Design review of an antibody Fv against a Pseudoclavibacter acyl carrier protein

Target, the acyl carrier protein of an unclassified Pseudoclavibacter: MTQATRSAIQASLIELVQDEFLDGDEELTHETPLLEWGVLKSIELTRLVNFIETEYRVRVPAEAVIAENMRDINAISSLVENLLAVPASK

Starting Fv, with heavy (HC) and light (LC) chains each numbered sequentially: VH: QVQLQQWGAGLLKPSETLSLTCAVYGGSSKGTDWSWIRQPPGKGLEWIGEIEDDGITTYNPSLKSRVTISVDTSKNQFSLKLSSVTAADTAVYYCARVIYLGTVKAIVNWGQGTLVTVSS VL: DVVMTQSPLSLPVTPGEPASISCRSSQSLVAFRGKNYLDWYLQKPGQSPQLLIYLASNRFSGVPDRFSGSGSGTDFTLKISRVEAEDVGVYYCMQHLFLPPTFGQGTKVEIK

The predicted pose of the binder on its target:
Amino acid sequence: MTQATRSAIQASLIELVQDEFLDGDEELTHETPLLEWGVLKSIELTRLVNFIETEYRVRVPAEAVIAENMRDINAISSLVENLLAVPASK
Amino acid sequence: QVQLQQWGAGLLKPSETLSLTCAVYGGSSKGTDWSWIRQPPGKGLEWIGEIEDDGITTYNPSLKSRVTISVDTSKNQFSLKLSSVTAADTAVYYCARVIYLGTVKAIVNWGQGTLVTVSS
Amino acid sequence: DVVMTQSPLSLPVTPGEPASISCRSSQSLVAFRGKNYLDWYLQKPGQSPQLLIYLASNRFSGVPDRFSGSGSGTDFTLKISRVEAEDVGVYYCMQHLFLPPTFGQGTKVEIK
Repeated sequence: MTQATRSAIQASLIELVQDEFLDGDEELTHETPLLEWGVLKSIELTRLVNFIETEYRVRVPAEAVIAENMRDINAISSLVENLLAVPASK
Repeated sequence: QVQLQQWGAGLLKPSETLSLTCAVYGGSSKGTDWSWIRQPPGKGLEWIGEIEDDGITTYNPSLKSRVTISVDTSKNQFSLKLSSVTAADTAVYYCARVIYLGTVKAIVNWGQGTLVTVSS
Repeated sequence: DVVMTQSPLSLPVTPGEPASISCRSSQSLVAFRGKNYLDWYLQKPGQSPQLLIYLASNRFSGVPDRFSGSGSGTDFTLKISRVEAEDVGVYYCMQHLFLPPTFGQGTKVEIK
């Protein structure tokens, strides 16, 4: 299966956060500090993980849900890219 | 109007490293990506890779082992290195600026192009 | 790699007449919220490519309204409602949903 581009992953994540978590009230970039702004609390993180797993057909391990991976769209995009690069094992 | 100016050596021997630089004028570099695309003579376009202003790179898997793209934000410049060139790497090389149009990125501003010829 | 196939490869046109270029992808380019990751470029003779249409149907700023894009999934079309002399060049579609982004082989539009 062909891997999605980083830019397409970023665009989908930006749209999700912007439209569903912020109701379109803010324009985001891949560098907007989502955790620092308090955008990603426990409910938002759960919805984000479910989106990633559904959209990209990957599993997000619980240990991956940490500040380093969730800081901004860049970090979340890198997590998705890494999960897509790992062969499916189960 | 944003303009890109590119330079670098245009004639290489096999096994040498291609090295090109691109400078950006008339626009902000923050929140943009920088890309390299090439066009072999008489053929279509091939995407090489891109770099974000924070240094995150994405490369064409077919070139990944030989390509390095870097950015110097203090000079509004970014560069391409392609190692171990062969005649197949002969092409016009373009730098380009990638910007947001809404939530998506698009390649908008292109440099003038640099013909790089790898001798046989 | 996703293969992008354009037709025709050569398109001689008479000024004032419409022109249509087809682009087909080997995989669907539809992603989240129905977005089609297909852009169109024009490379005029001796020039660098310039963006015309992004996300299948959105005209880039400054592009004349005689250019329009349509299509979804695997089949896309660029139309020029009335070709002008300045529209000559090679037109490329590009997909950027899948890595690597890939271009069609180009359609050369020229005045006959």

All structures and outcomes here were computed predictions, not laboratory measurements.

1. The first variant was HC Thr58Val with LC Leu97Gly. HC Thr58 grazed target Arg6 and Glu81, while LC Leu97 hydrogen-bonded to target Thr5, backbone to backbone. Predicted affinity fell relative to the starting design, which remained the current lead. HC Val58 rested against Arg6 and the backbone bond survived, so glycine may have made the LC loop too flexible.

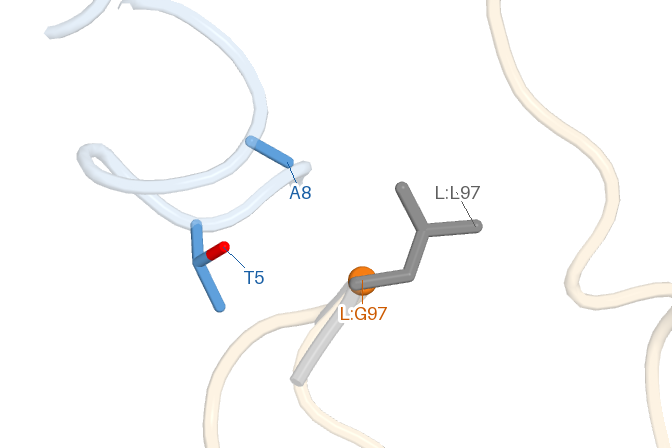
LC Leu97Gly near target Thr5 and Ala8, with the old side chain gray, the new one orange and target residues blue. In every panel, a dashed line is a polar contact in that particular model; the description keeps to bonds found in a majority of the models.

2. HC Lys105Pro was combined with LC Arg33Asn/Phe98Tyr. HC Lys105 touched target Ser7 and hydrogen-bonded to Gln10, LC Arg33 formed salt bridges with target Asp19 and Glu20, and LC Phe98 lay against target Thr2. The combination was predicted to be severely damaging. LC Asn33 hydrogen-bonded to target Glu15, but the salt bridges and the Gln10 bond disappeared. Removing positive charges from beside an acidic target was probably costly.

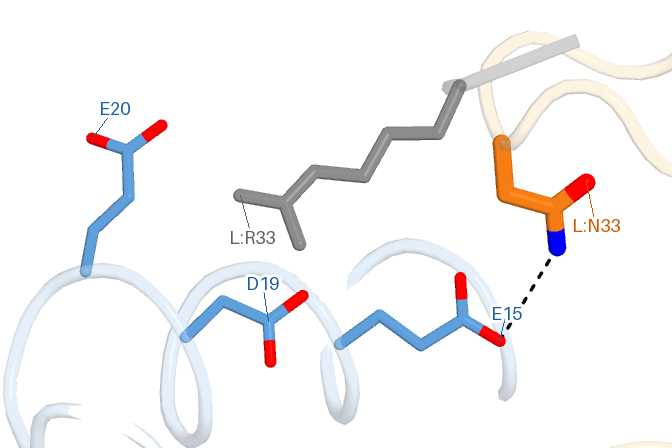
LC Arg33Asn with target Glu15, Asp19 and Glu20.

3. HC Ile56Val/Tyr100Leu changed residues that leaned on target Arg6 and Ile14, respectively. The pair was predicted to improve binding and became the current lead. HC Val56 kept the Arg6 contact, HC Leu100 and Lys105 met target His30, and LC Tyr37 reached target Ala11. Smaller side chains may have let the surfaces settle closer.

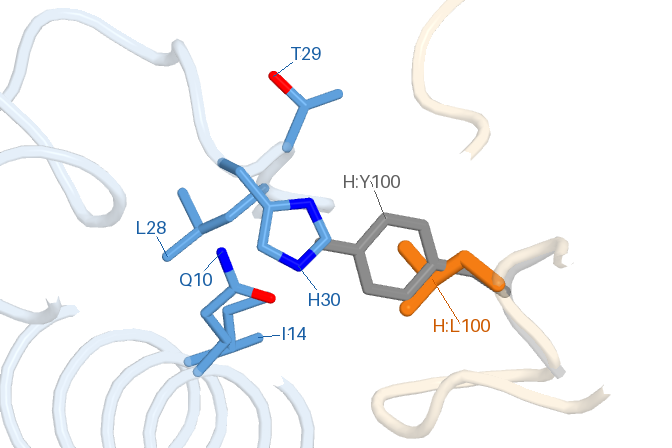
HC Tyr100Leu with target Ile14, Leu28 and His30.

4. HC Lys105His/Ala106Ile replaced the lysine contacting target Ser7, Gln10 and His30, and an alanine with no stable partner. This variant was expected to reduce affinity. HC His105 retained only His30, and HC Ile106 found no partner either. Histidine probably lacked the reach to bond with Gln10.

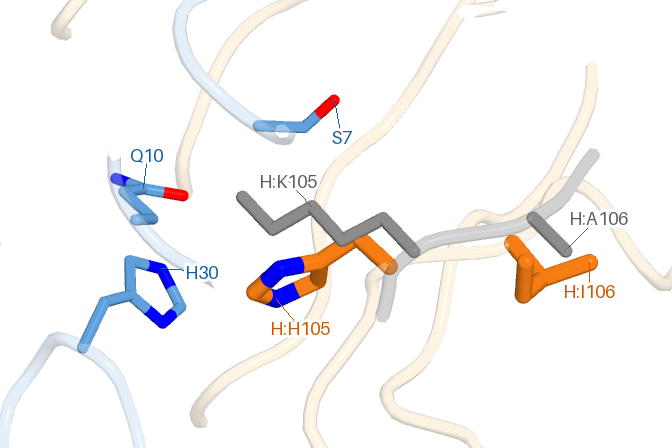
HC Lys105His/Ala106Ile with target Ser7, Gln10 and His30.

5. HC Val56Ile/Lys105Tyr restored isoleucine beside target Arg6 and again replaced the lysine bonded to target Gln10. Binding was predicted to diminish. HC Tyr105 touched target Ser7, Ile14 and His30 and hydrogen-bonded to the His30 backbone, but the Gln10 bond went, as did that between HC Thr103 and target Glu15. The added packing apparently did not compensate.

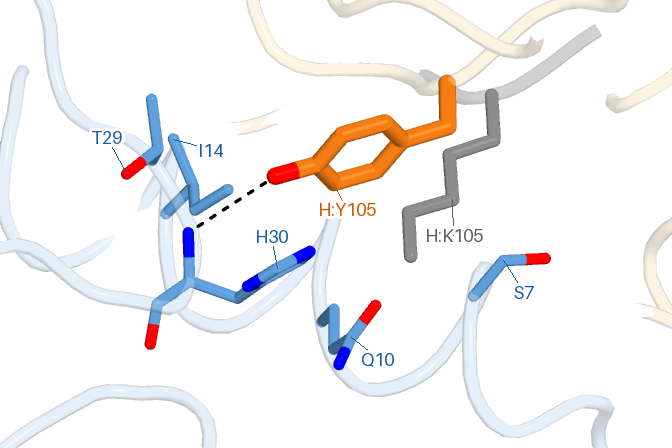
HC Lys105Tyr with target Ser7, Gln10, Ile14 and His30.

6. LC Arg33Lys/Phe98Tyr/Leu99Val altered the arginine paired with target Asp19 and Glu20, the ring against Thr2, and the leucine whose backbone bonded to Gln3. The set was predicted to be advantageous and became the current lead. LC Lys33 held only Glu20, LC Tyr98 stayed on Thr2, and LC Val99 kept the backbone bond while touching target Thr5. The Asp19 bridge thus seemed dispensable, though no change could be credited alone.

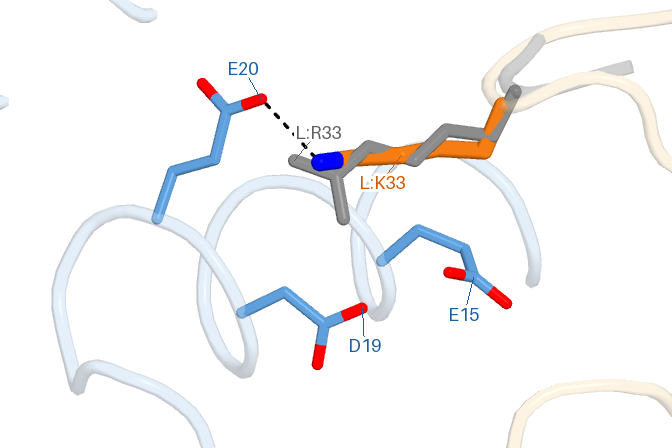
LC Arg33Lys with target Glu15, Asp19 and Glu20.

7. HC Thr58Ser/Leu100Val trimmed peripheral residues, the first skimming target Arg6 and Glu81, the second now only brushing Ile14 and Leu28. Predicted affinity rose, making this the current lead. HC Ser58 kept the same faint contacts, and HC Val100 grazed target His30. The contacts did not explain the gain.

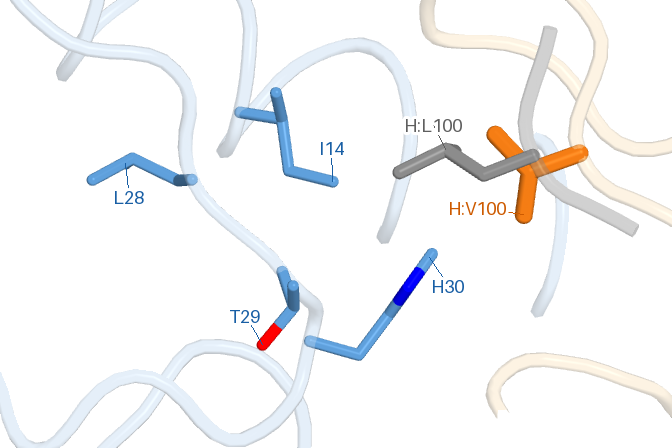
HC Leu100Val with target Ile14, Leu28 and His30.

8. HC Val56Asp/Lys105Asn changed the valine against target Arg6 and the lysine spanning Ser7, Gln10 and His30. It was predicted to impair binding greatly. HC Asp56 gained a salt bridge to Arg6 and a hydrogen bond to target Ser78, while HC Asn105 bonded to the Ser7 backbone. However, the lysine's Gln10 and His30 contacts vanished, and HC Thr103 lost its Ile14 contact and Glu15 bond, losses that probably outweighed the gains.

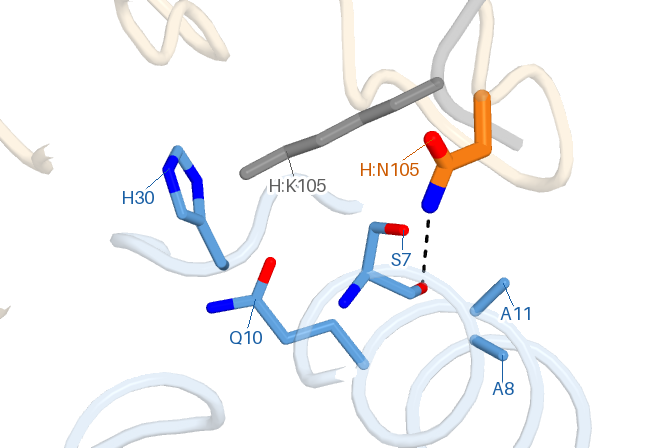
HC Lys105Asn with target Ser7, Gln10 and His30.

9. LC Lys35Tyr/Tyr37Asp replaced a lysine salt-bridged to target Glu15 and a ring covering target Ala8 and Ala11. Predicted affinity fell sharply. LC Tyr35 only skimmed target Ala11 and Ser12, LC Asp37 made no lasting contact, and the hold of HC Thr103 loosened. The variant gave up both a charge pair and nonpolar cover, a likely explanation.

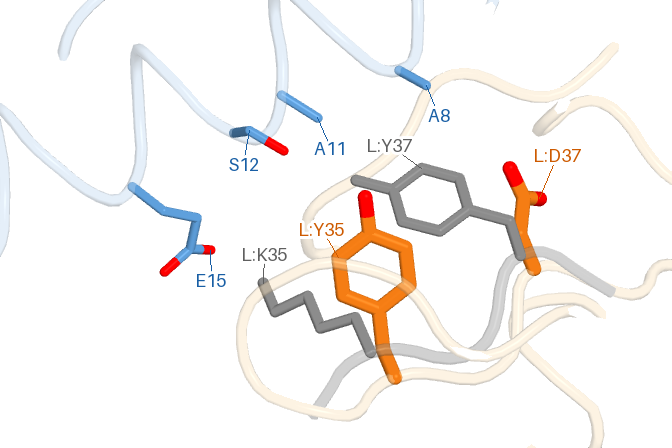
LC Lys35Tyr/Tyr37Asp with target Ala8, Ala11, Ser12 and Glu15.

10. HC Ser58Val came with LC Leu97Val/Val99Thr. The serine lay loosely by target Arg6 and Glu81, and the LC residues made backbone bonds to target Thr5 and Gln3. The result was predicted to be highly damaging. No reliable bound arrangement emerged, leaving the cause unclear, although HC Val58 had also featured in the setback of variant 1.

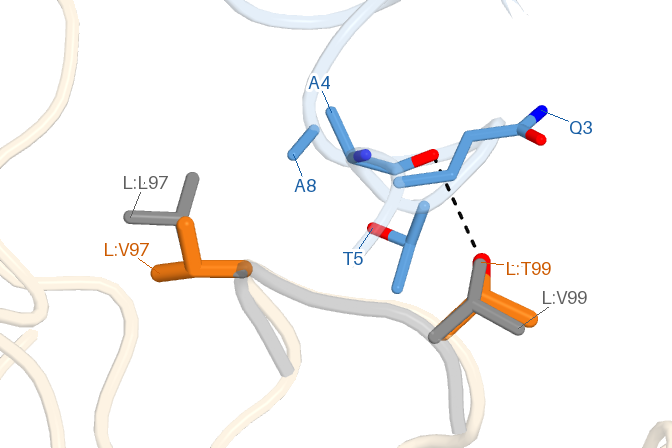
LC Leu97Val/Val99Thr with target Gln3, Ala4 and Thr5.

11. HC Asp54Gly/Thr103Ser was joined by LC Tyr37Phe. HC Asp54 grazed target Asn74, HC Thr103 touched target Ile14 and hydrogen-bonded to Glu15, and LC Tyr37 covered target Ala8 and Ala11. The changes were predicted to be tolerated, leaving the current lead in place. HC Gly54 lost contact, but serine and phenylalanine preserved their predecessors' interactions. The hydroxyl at HC 103 and the ring at LC 37 seemed to be the useful parts.

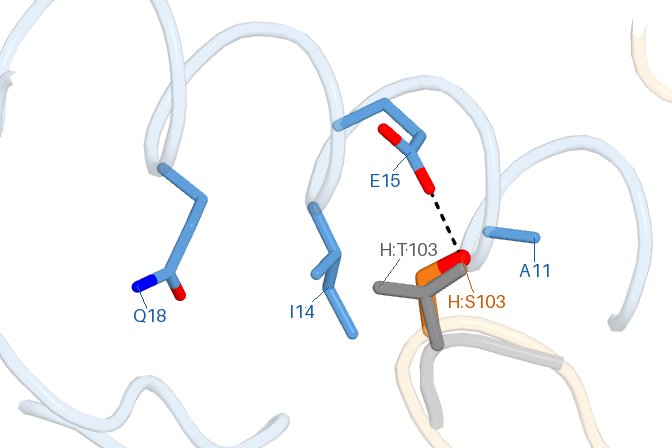
HC Thr103Ser with target Ile14 and Glu15.

12. HC Thr103Tyr with LC Phe32Leu/Tyr37Arg changed the threonine bonded to target Glu15, the ring nestled among target Ser12, Glu15, Leu16 and Phe51, and the ring over Ala8 and Ala11. This was expected to reduce affinity substantially. HC Tyr103 lost the bond and target Ile14, LC Leu32 missed Leu16, and LC Arg37 hardly met the alanines. Poorer fit to these nonpolar patches probably contributed.

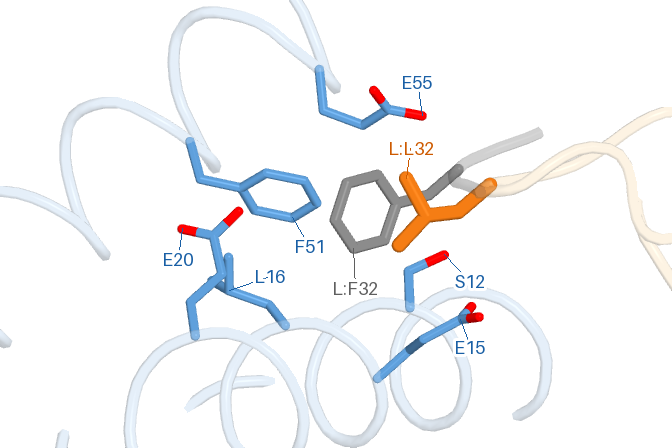
LC Phe32Leu with target Ser12, Glu15, Leu16 and Phe51.

13. HC Asp54Pro with LC Lys33Leu replaced an aspartate at the fringe of target Asn74 and the lysine paired with target Glu20. The pair was predicted to diminish binding. HC Pro54 had no stable partner, and LC Leu33 leaned on target Glu15. Since losing HC Asp54 had been tolerated in variant 11, the missing salt bridge was the likelier cause, though proline could have strained its loop.

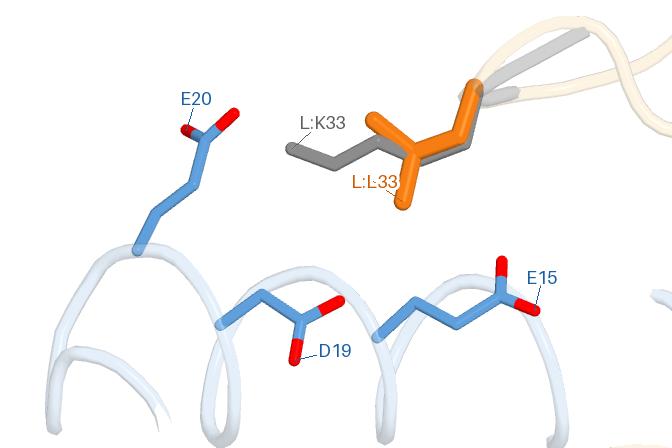
LC Lys33Leu with target Glu15, Asp19 and Glu20.

14. LC Lys33Ile/Leu97Met/Tyr98Phe changed the partners of target Glu20, Thr5 and Thr2, respectively. Predicted affinity fell steeply. LC Met97 and Phe98 kept the old contacts, whereas LC Ile33 traded the salt bridge for contact with target Glu15. Charge loss again looked relevant, but did not explain why the drop exceeded that of variant 13.

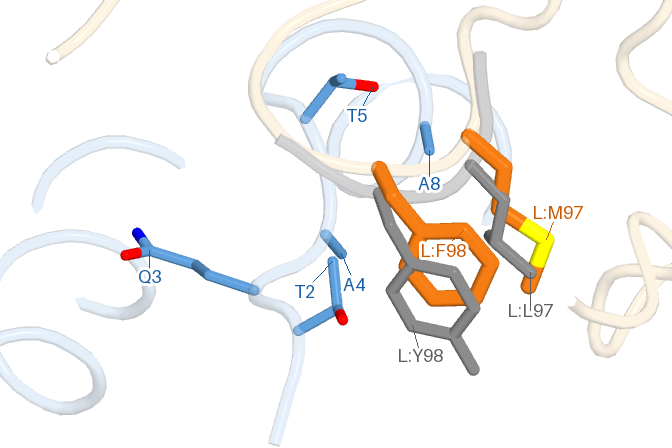
LC Leu97Met/Tyr98Phe with target Thr2, Gln3 and Thr5.

15. HC Glu52Asp was paired with LC Pro101Leu. The glutamate made a salt bridge to target Arg6 and a hydrogen bond to Gln10, and the proline sat against target Thr5. The variant was predicted to impair binding severely. HC Asp52 and LC Leu101 only grazed Arg6 and Thr5, respectively. Aspartate kept the charge but was apparently too short, and losing proline may have reshaped the LC loop.

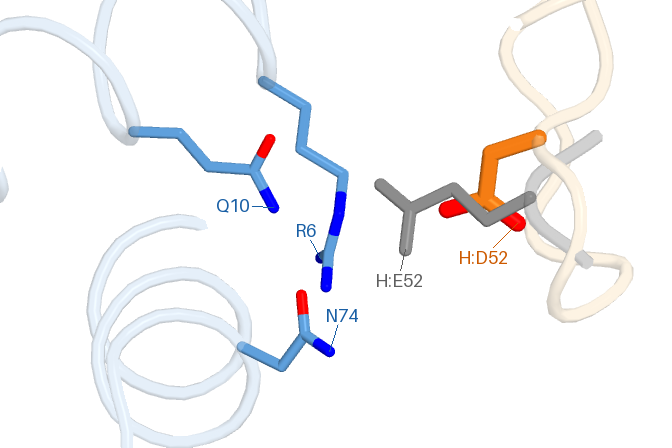
HC Glu52Asp with target Arg6, Gln10 and Asn74.

16. HC Glu52Gly with LC Tyr37Asp removed the same glutamate's links to target Arg6 and Gln10, along with the ring over Ala8 and Ala11. This was predicted to be damaging. Neither new residue held a contact, and HC Thr103 and Lys105 lost their hydrogen bonds. New HC contacts with target Thr29, His30 and Glu31 may have cushioned the loss, which was smaller than in variant 15.

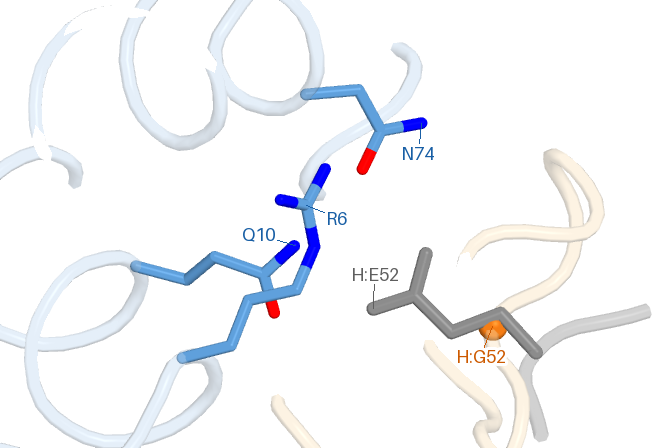
HC Glu52Gly with target Arg6, Gln10 and Asn74.

Variant 7 was the best design overall, carrying HC Ile56Val/Thr58Ser/Tyr100Val and LC Arg33Lys/Phe98Tyr/Leu99Val. Its interface was modelled with confidence, and its predicted binding was far better than that of the starting design.

Final sequence: VH: QVQLQQWGAGLLKPSETLSLTCAVYGGSSKGTDWSWIRQPPGKGLEWIGEIEDDGVTSYNPSLKSRVTISVDTSKNQFSLKLSSVTAADTAVYYCARVIVLGTVKAIVNWGQGTLVTVSS VL: DVVMTQSPLSLPVTPGEPASISCRSSQSLVAFKGKNYLDWYLQKPGQSPQLLIYLASNRFSGVPDRFSGSGSGTDFTLKISRVEAEDVGVYYCMQHLYVPPTFGQGTKVEIK

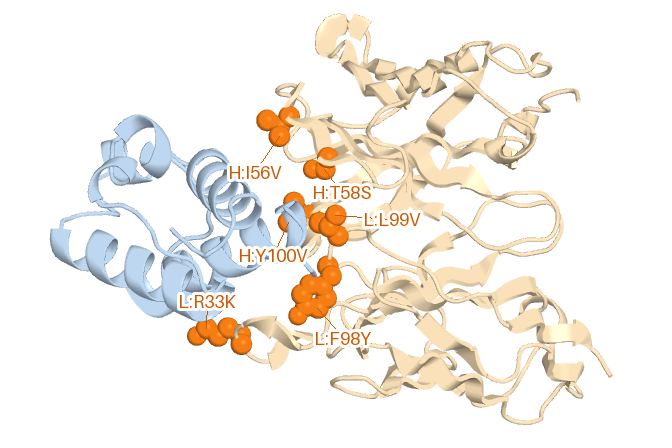
The final complex, with the target pale blue, the binder pale orange and side chains that differ from the start as orange spheres.

Because changes came in groups, preferences at single positions remained inferences. The predictions favored long charged side chains at the target's polar sites: HC Glu52 for Arg6 and Gln10, HC Lys105 for Ser7, Gln10 and His30, LC Lys35 for Glu15, and a positive residue at LC 33 for Glu20. They also favored aromatic rings at LC 32, by target Leu16 and Phe51, and at LC 37, over target Ala8 and Ala11, with a small hydroxyl residue at HC 103 for target Glu15.

The target's N-terminal stretch, Thr2 to Thr5, was best held by the backbone bonds of LC His96, Leu97 and Val99, supported by LC Tyr98 and Pro101. Modest trimming to valine at HC 56 and 100 and serine at HC 58 accompanied predicted gains. The predictions argued against removing the positive charges, shortening HC Glu52, putting charge at LC 37 or replacing LC Leu97, even when the variant made new contacts.